Researcher: The target is the Activator of Hsp90 ATPase homologue 1/2-like C-terminal domain-containing protein from Hyphomicrobiaceae.

Target sequence: MASGLKLHHAALAVIAFGAASLTSKAEHANEKTFAGSIVIASQPETVWRALTKKVHVDKYSRDPLGKDLVGAETKIYFGSADRKKIVGEVAIFEPPMRLTHTFRFNAREGARTSYVTYWIKEVEGGSKLTISHVGYKANSSEYIDVSTEWPLAMKRLKAYVEK

Starting binder sequence: SKEEKEIKEIIKEMKEVAPEVFGDMSEEEIIEMIGKLGLLQKLKEIRELKKKGYSEEEKKEIFRSVLFAAFMIYKEAVED

Folding the sequences together gives this model.
Amino acid sequence: MASGLKLHHAALAVIAFGAASLTSKAEHANEKTFAGSIVIASQPETVWRALTKKVHVDKYSRDPLGKDLVGAETKIYFGSADRKKIVGEVAIFEPPMRLTHTFRFNAREGARTSYVTYWIKEVEGGSKLTISHVGYKANSSEYIDVSTEWPLAMKRLKAYVEK
Amino acid sequence: SKEEKEIKEIIKEMKEVAPEVFGDMSEEEIIEMIGKLGLLQKLKEIRELKKKGYSEEEKKEIFRSVLFAAFMIYKEAVED
Repeated sequence: MASGLKLHHAALAVIAFGAASLTSKAEHANEKTFAGSIVIASQPETVWRALTKKVHVDKYSRDPLGKDLVGAETKIYFGSADRKKIVGEVAIFEPPMRLTHTFRFNAREGARTSYVTYWIKEVEGGSKLTISHVGYKANSSEYIDVSTEWPLAMKRLKAYVEK
Repeated sequence: SKEEKEIKEIIKEMKEVAPEVFGDMSEEEIIEMIGKLGLLQKLKEIRELKKKGYSEEEKKEIFRSVLFAAFMIYKEAVED
């Protein structure tokens, strides 16, 4: 047992927020979110580098990152320069704590822009990384793909950082 | 005071953009979350994200994304 942390032994927590729980705002009635967290046995600065540096992201991500994230307004893509799969832009860049960027499937006609936040907090035993991803329609293929992939991606990131 | 009015405006906006999370939370619980996470200054800065050319709807979605992450962190902290 590496530590005495309660939920941190589980390593991954996921919450799905549905429109059915609150129907007070029409503009959000059909939106879905992903929210999840994972504990990584490394300090926040190491987790930050693993999220923002191409040399690291490319080791654990399904698709390569186009370039290092260096600040707000950094343009992002995943995939190849010839065929970008996912595009976005950094909106909040607060190393080593918080990163927010936009997210859109590039070649998919009518794809919505969605919004991703990473939040890194120092905890006993390392870092807790919390991820939210908002702004896509309930039961859309985009939501299903993203919500299915986030737990897997987070486990790959953890394995990469902790090796 | 001016600070109290600003905080109440921020809480109102939090409930507007993330009602799934904050619609049933009391003002006192939200203030506790803001304090525990050290969020007040960051929330002010997000609300003033003007020079980037984001529309008002895009700013709300950025804010909503940050708020869902914050709530997840807060909920796990209070359950421990």

Modeller: All the structures and binding outcomes here are computed predictions, not measurements.

Researcher: The first mutant combines Met72Leu and Asp80Asn. The binder's Met72 packs against target Ala13, Ile15, Gly36 and Thr130, while its Asp80 has no lasting contact. How would you characterise the impact on the bound state?

Modeller: It is predicted to be stabilised, so this mutant becomes the template, the design that further swaps build on. Leu72 trades target Ala13 for Ala35 and keeps the other partners, while Asn80 stays out of contact. Compact leucine may suit these small strand residues, but the swaps come together, so neither can take the credit.

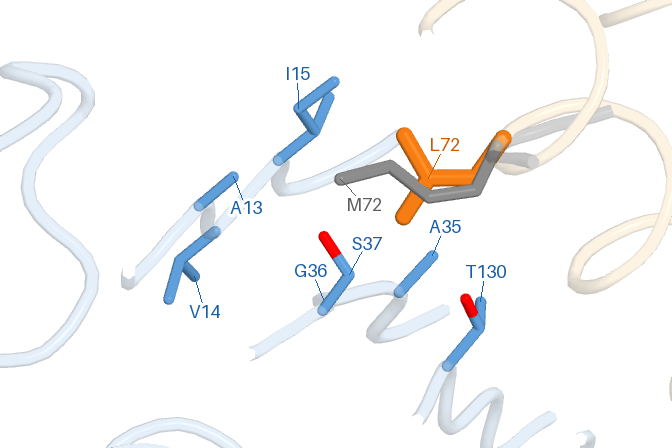
Met72Leu near target Ile15, Ala35, Gly36 and Thr130, with the old side chain gray, the new one orange and target residues blue. Dashes in these pictures mark polar contacts in a single prediction; some don't hold up in repeat predictions, and the text doesn't count them.

Researcher: Ser65, in the binder's fifth helix, lies against target Tyr115 and Val134 and hydrogen-bonds to Thr117 and, through its backbone, Ser132. Does binding go down after Ser65His?

Modeller: Yes, predicted binding falls steeply, and the template stays. No reliable bound arrangement emerges. Serine sits close against the target's strands, so a ring probably needs more room than there is.

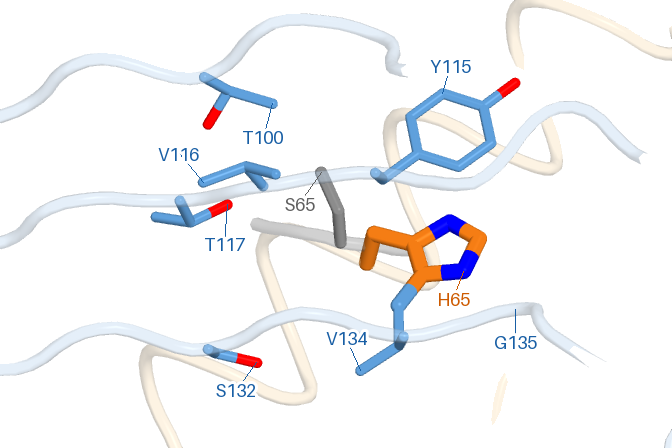
Ser65His with target Tyr115, Thr117, Ser132 and Val134.

Researcher: The binder's Val66 only grazes target Ile92, Thr100, Thr117 and Trp119. True or false: Val66Thr strengthens binding.

Modeller: False; predicted binding gets weaker, and we keep valine. Thr66 packs against target Trp119, and the binder's Ser65 gains hydrogen bonds, so the contacts don't explain the loss. Threonine is less hydrophobic and less comfortable in a helix, either of which might matter.

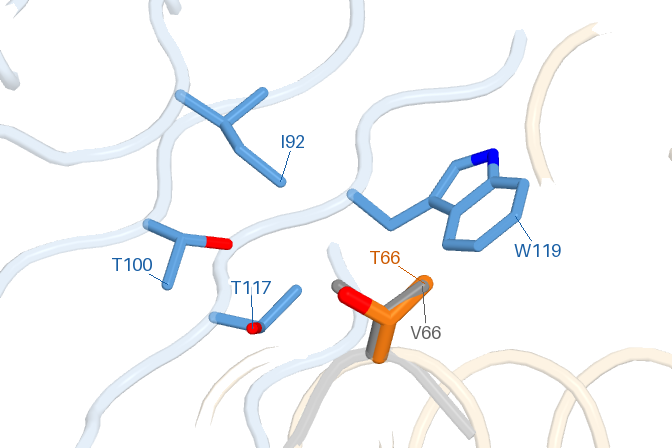
Val66Thr with target Ile92, Thr100, Thr117 and Trp119.

Researcher: The binder's Phe68 rests on target Phe17, Thr33 and Val134. Is Phe68Val a tighter or a looser binder than the template?

Modeller: Neither; its modelled affinity is about the same, and the template is unchanged. Val68 gives up target Phe17, keeps Thr33 and Val134, and adds Ser132. The binder's Arg64 also gains a hydrogen bond to Thr33. An aromatic ring seems dispensable if a smaller nonpolar group still covers this patch.

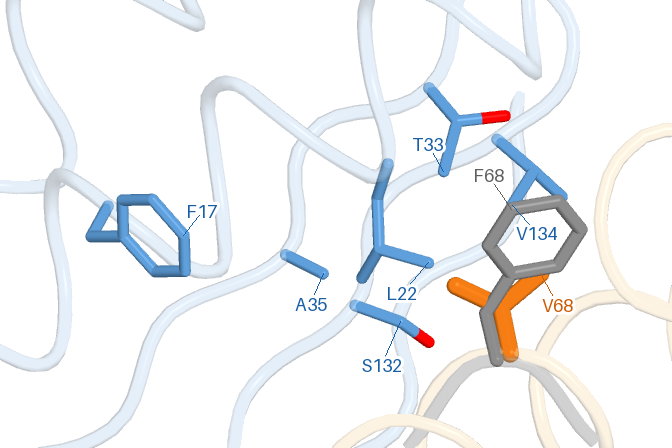
Phe68Val with target Phe17, Thr33, Ser132 and Val134.

Researcher: Ser65Leu replaces the serine that sits against target Tyr115 and Val134 and bonds to Thr117 and Ser132. Which word fits its binding, stronger or weaker?

Modeller: Weaker, by a wide predicted margin, so serine stays. The mutant has no dependable placement on the target. Leucine adds bulk and has no side-chain hydrogen bonds to offer, a likely mismatch for a snug site lined with hydroxyls and backbone groups.

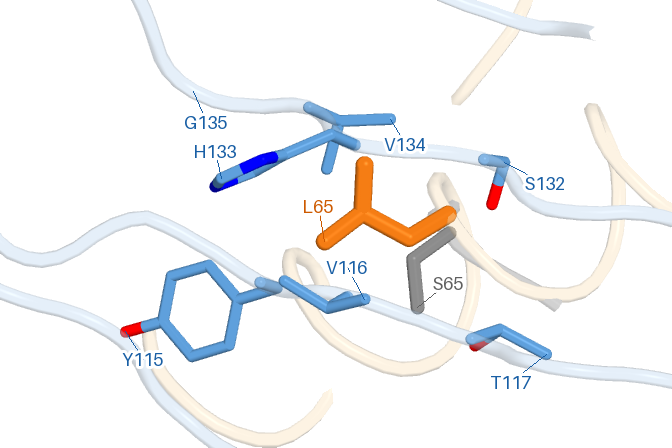
Ser65Leu laid onto the template's pose, with target Tyr115, Thr117, Ser132 and Val134.

Researcher: Would Phe68Ala, replacing the ring that meets target Phe17, Thr33 and Val134, be expected to raise or lower binding?

Modeller: Lower it, most likely, and the swap is dropped. Ala68 only just reaches target Thr33, Ser132 and Val134, and added contacts from the binder's Lys42 and Ser65 don't compensate. Since valine is tolerated, a lone methyl group is probably too small to cover the patch.

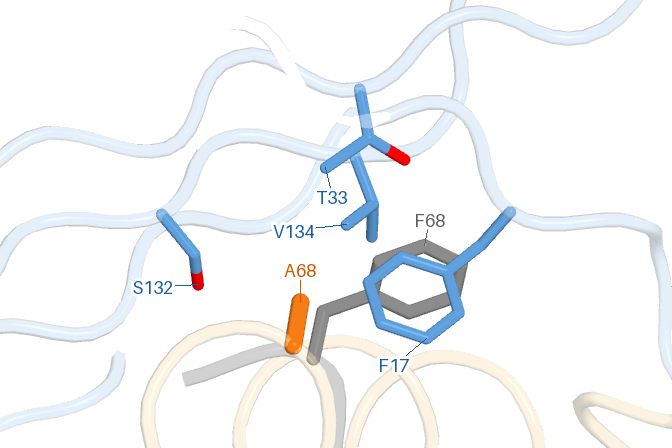
Phe68Ala with target Phe17, Thr33, Ser132 and Val134.

Researcher: Now take Phe71Tyr with Leu72Asp. The binder's Phe71 touches target Phe17, and its Leu72 covers Ile15, Ala35, Gly36 and Thr130. What happens to the bound state?

Modeller: It is destabilised in the prediction, so neither swap is kept. Tyr71 finds no stable partner, and Asp72 retains only target Ala35 and Thr130. The binder's Glu76 also loses its hydrogen bond to target Ser37. Putting a charge against a largely nonpolar surface is plausibly costly, though the lost Phe17 contact could contribute too.

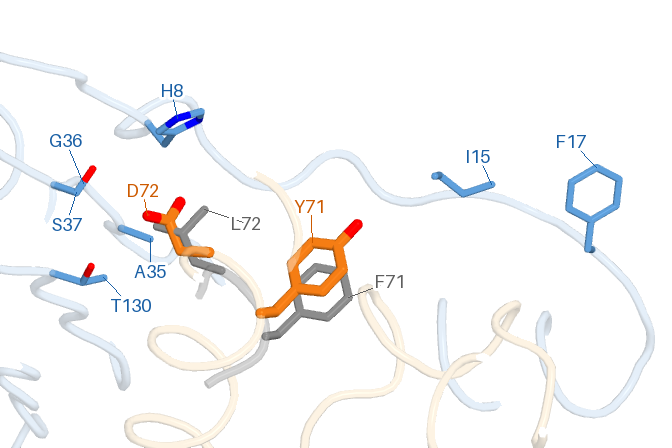
Leu72Asp and Phe71Tyr with target Ile15, Phe17, Ala35, Gly36 and Thr130.

Researcher: Val21, in the binder's second helix, has no persistent target contact in the template. Does binding drop with Val21Ser?

Modeller: Yes, it is predicted to drop, and valine remains. Ser21 makes no regular contact either. Elsewhere, the binder's Arg64 loses its packing on target Val134 and its Ile73 leaves target Lys121, while Ser65 gains hydrogen bonds. The cause is unclear, but valine may help support the binder's own fold.

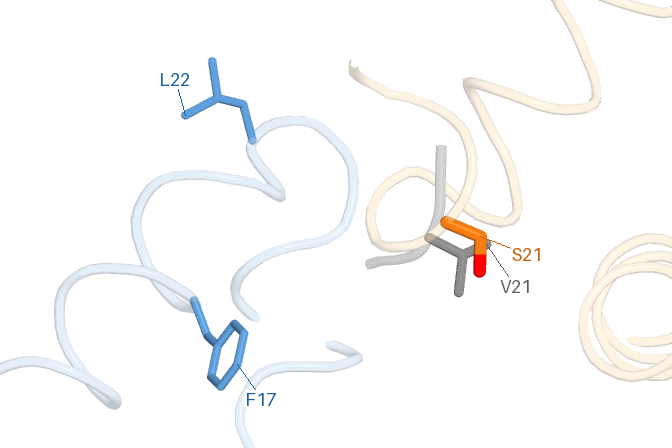
Val21Ser with target Phe17 and Leu22.

Researcher: The binder's Ile62 packs against target Ala91, Ile92 and Tyr115. True or false: Ile62Leu improves binding.

Modeller: False; computed binding is essentially unchanged, so we stay with isoleucine. Leu62 holds on to target Ala91 and Tyr115 but not Ile92, and the binder's Ser65 adds hydrogen bonds. This patch appears to accept either shape of a medium-sized hydrophobic side chain.

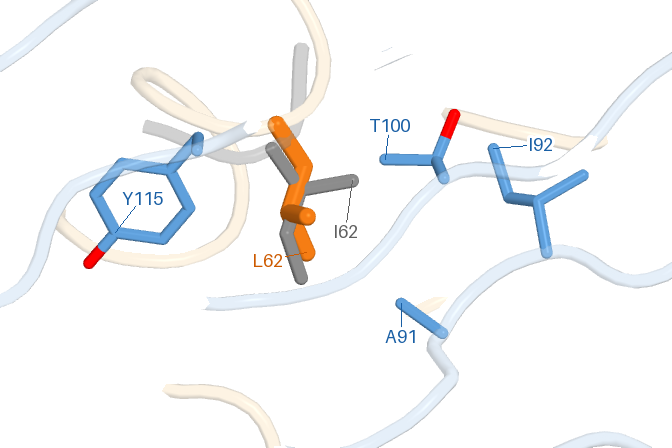
Ile62Leu with target Ala91, Ile92, Thr100 and Tyr115.

Researcher: What about Phe68Glu, where the binder's ring contacts target Phe17, Thr33 and Val134? Tighter or looser than the template?

Modeller: Much looser, according to the prediction, and phenylalanine is retained. Glu68 touches and hydrogen-bonds to target Thr33 but loses Phe17 and Val134. The whole binder shifts, with its Leu72 leaving target Gly36 and its Glu76 no longer bonding to Ser37. The new hydrogen bond probably cannot repay the lost nonpolar packing and the cost of drawing a charge out of water.

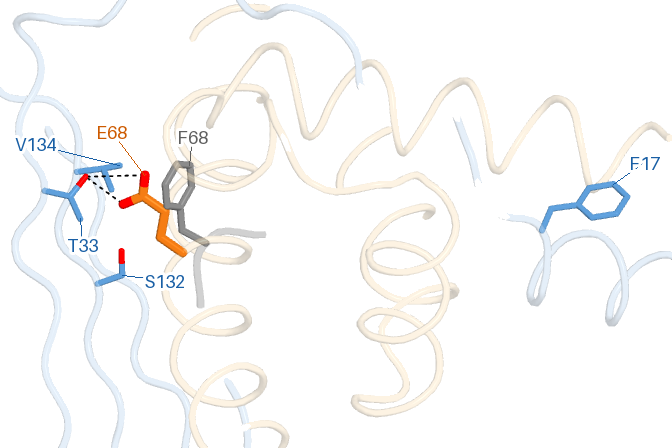
Phe68Glu with target Phe17, Thr33, Ser132 and Val134.

Researcher: This mutant pairs Ile46Ala with Phe71Met. Ile46, in the binder's fourth helix, brushes target Ile92, and Phe71 leans on target Phe17. Is binding stronger or weaker?

Modeller: Weaker, as modelled, so the template stands. Ala46 still skims target Ile92, but Met71 has no consistent contact. The binder's Lys42 picks up target Met97, while its Arg64 loses Val134. Both mutants that replace Phe71 lose its Phe17 contact and fare worse, yet each carries another swap, so the ring's importance remains unproven.

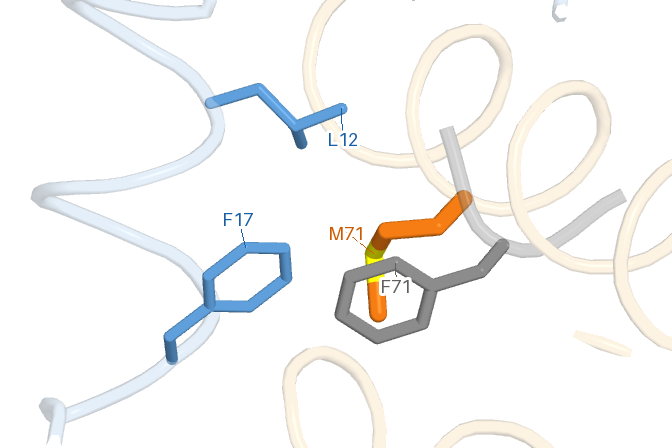
Phe71Met with target Leu12 and Phe17.

Researcher: Consider Glu45Val with Ser65Arg. The binder's Glu45 sits near the similarly charged target Glu94, and its Ser65 contacts target Tyr115, Thr117, Ser132 and Val134. Would the pair raise or lower binding?

Modeller: It is expected to lower it sharply, and both swaps are discarded. No trustworthy complex is predicted. Arginine is the likelier cause, given how histidine and leucine fare at that position, but this mutant can't show what Glu45Val does alone.

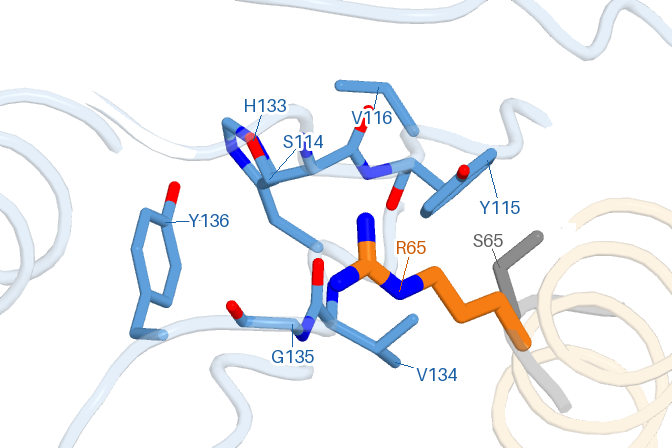
Ser65Arg laid onto the template's pose, with target Tyr115, Val116, His133 and Val134.

Researcher: The binder's Glu61 packs against target Tyr115 and lies close to target Glu31, another negative charge. How does Glu61Met affect the bound state?

Modeller: The predicted bound state is stabilised, making this the new template. Met61 keeps target Tyr115 and also reaches Val134. The swap probably both relieves repulsion from Glu31 and puts a flexible nonpolar chain on a hydrophobic surface, though those effects can't be separated.

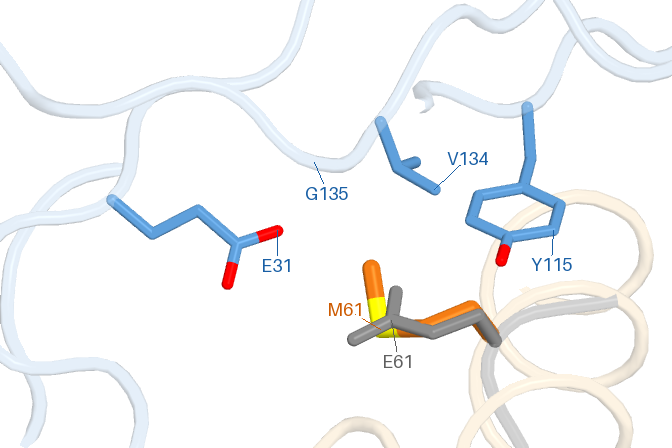
Glu61Met with target Glu31, Tyr115 and Val134.

Researcher: Ser65Asn changes the serine that packs on target Tyr115 and Val134 and bonds to Thr117 and Ser132. Is binding reduced?

Modeller: No, it stays roughly level in the prediction, and the template keeps serine. Asn65 hydrogen-bonds to the target backbone at Tyr115, Val116, Thr117 and Ser132, and to the Thr117 and Ser132 side chains, while the binder's Arg64 loses its packing on target Val134. So the site seems to admit something a little larger than serine if it is compact and polar. The richer network brings no net gain, perhaps because it largely replaces bonds to water.

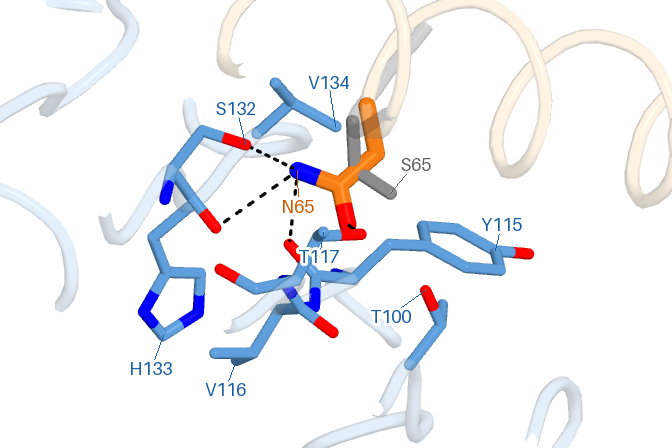
Ser65Asn with target Tyr115, Val116, Thr117 and Ser132.

Researcher: The binder's Phe63, also in the fifth helix, makes no sustained contact with the target. True or false: Phe63Met strengthens binding.

Modeller: True, predicted binding improves, and this becomes the template. Met63 stays clear of the target too. The binder's Ser65 gains hydrogen bonds to the target's Thr117 backbone and to Ser132, but those also appear in poorer mutants, so they don't explain the gain. Altered packing within the binder might seat the helix better.

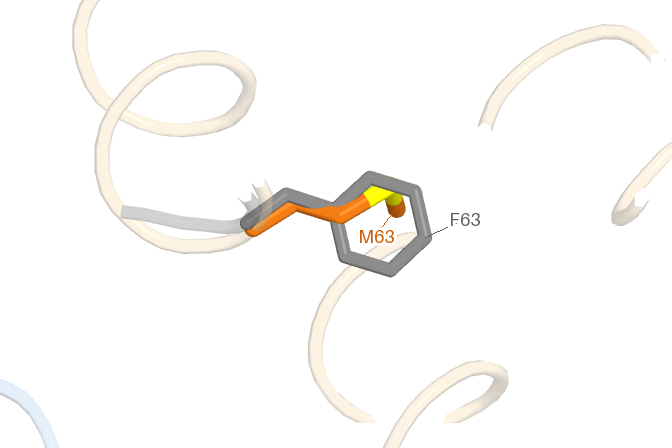
Phe63Met, with no target residue close enough to be drawn.

Researcher: Which design is best overall?

Modeller: That last template, carrying Glu61Met, Phe63Met, Met72Leu and Asp80Asn. It is predicted to bind far better than the start, and its interface is modelled with confidence.

Final binder sequence: SKEEKEIKEIIKEMKEVAPEVFGDMSEEEIIEMIGKLGLLQKLKEIRELKKKGYSEEEKKMIMRSVLFAAFLIYKEAVEN

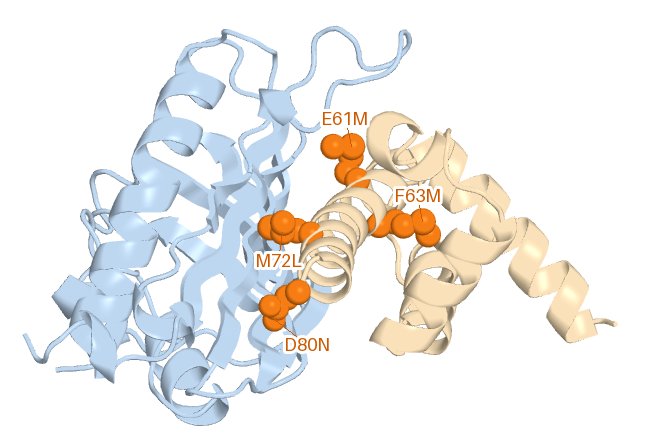
The whole final complex, with the target pale blue, the binder pale orange and the side chains that differ from the start as orange spheres.

Researcher: What does this target want from a binder?

Modeller: The predictions favor a helix laid along its strands, with a compact polar residue at binder position 65 bonding to target Thr117 and Ser132. Serine or asparagine suits that spot; avoid histidine, leucine and probably arginine.

Around it, they favor nonpolar side chains: methionine at binder position 61 against target Tyr115 and Val134, isoleucine or leucine at 62 against Ala91 and Tyr115, and phenylalanine or valine at 68 against Thr33 and Val134. Leucine at 72, over target Ala35, Gly36 and Thr130, belongs to the best design, though its contribution is never isolated. Avoid glutamate at 61 and 68, alanine at 68, and probably aspartate at 72.

In the final model, the binder's Leu39, Ala70 and Ile73 also pack on target Trp119, and its Lys42, Arg64 and Glu76 form salt bridges with target Glu94, Glu31 and Lys128 respectively, all untested by swaps. Binder positions with little or no target contact matter too: the predictions favor valine over serine at 21, valine over threonine at 66, and methionine over phenylalanine at 63.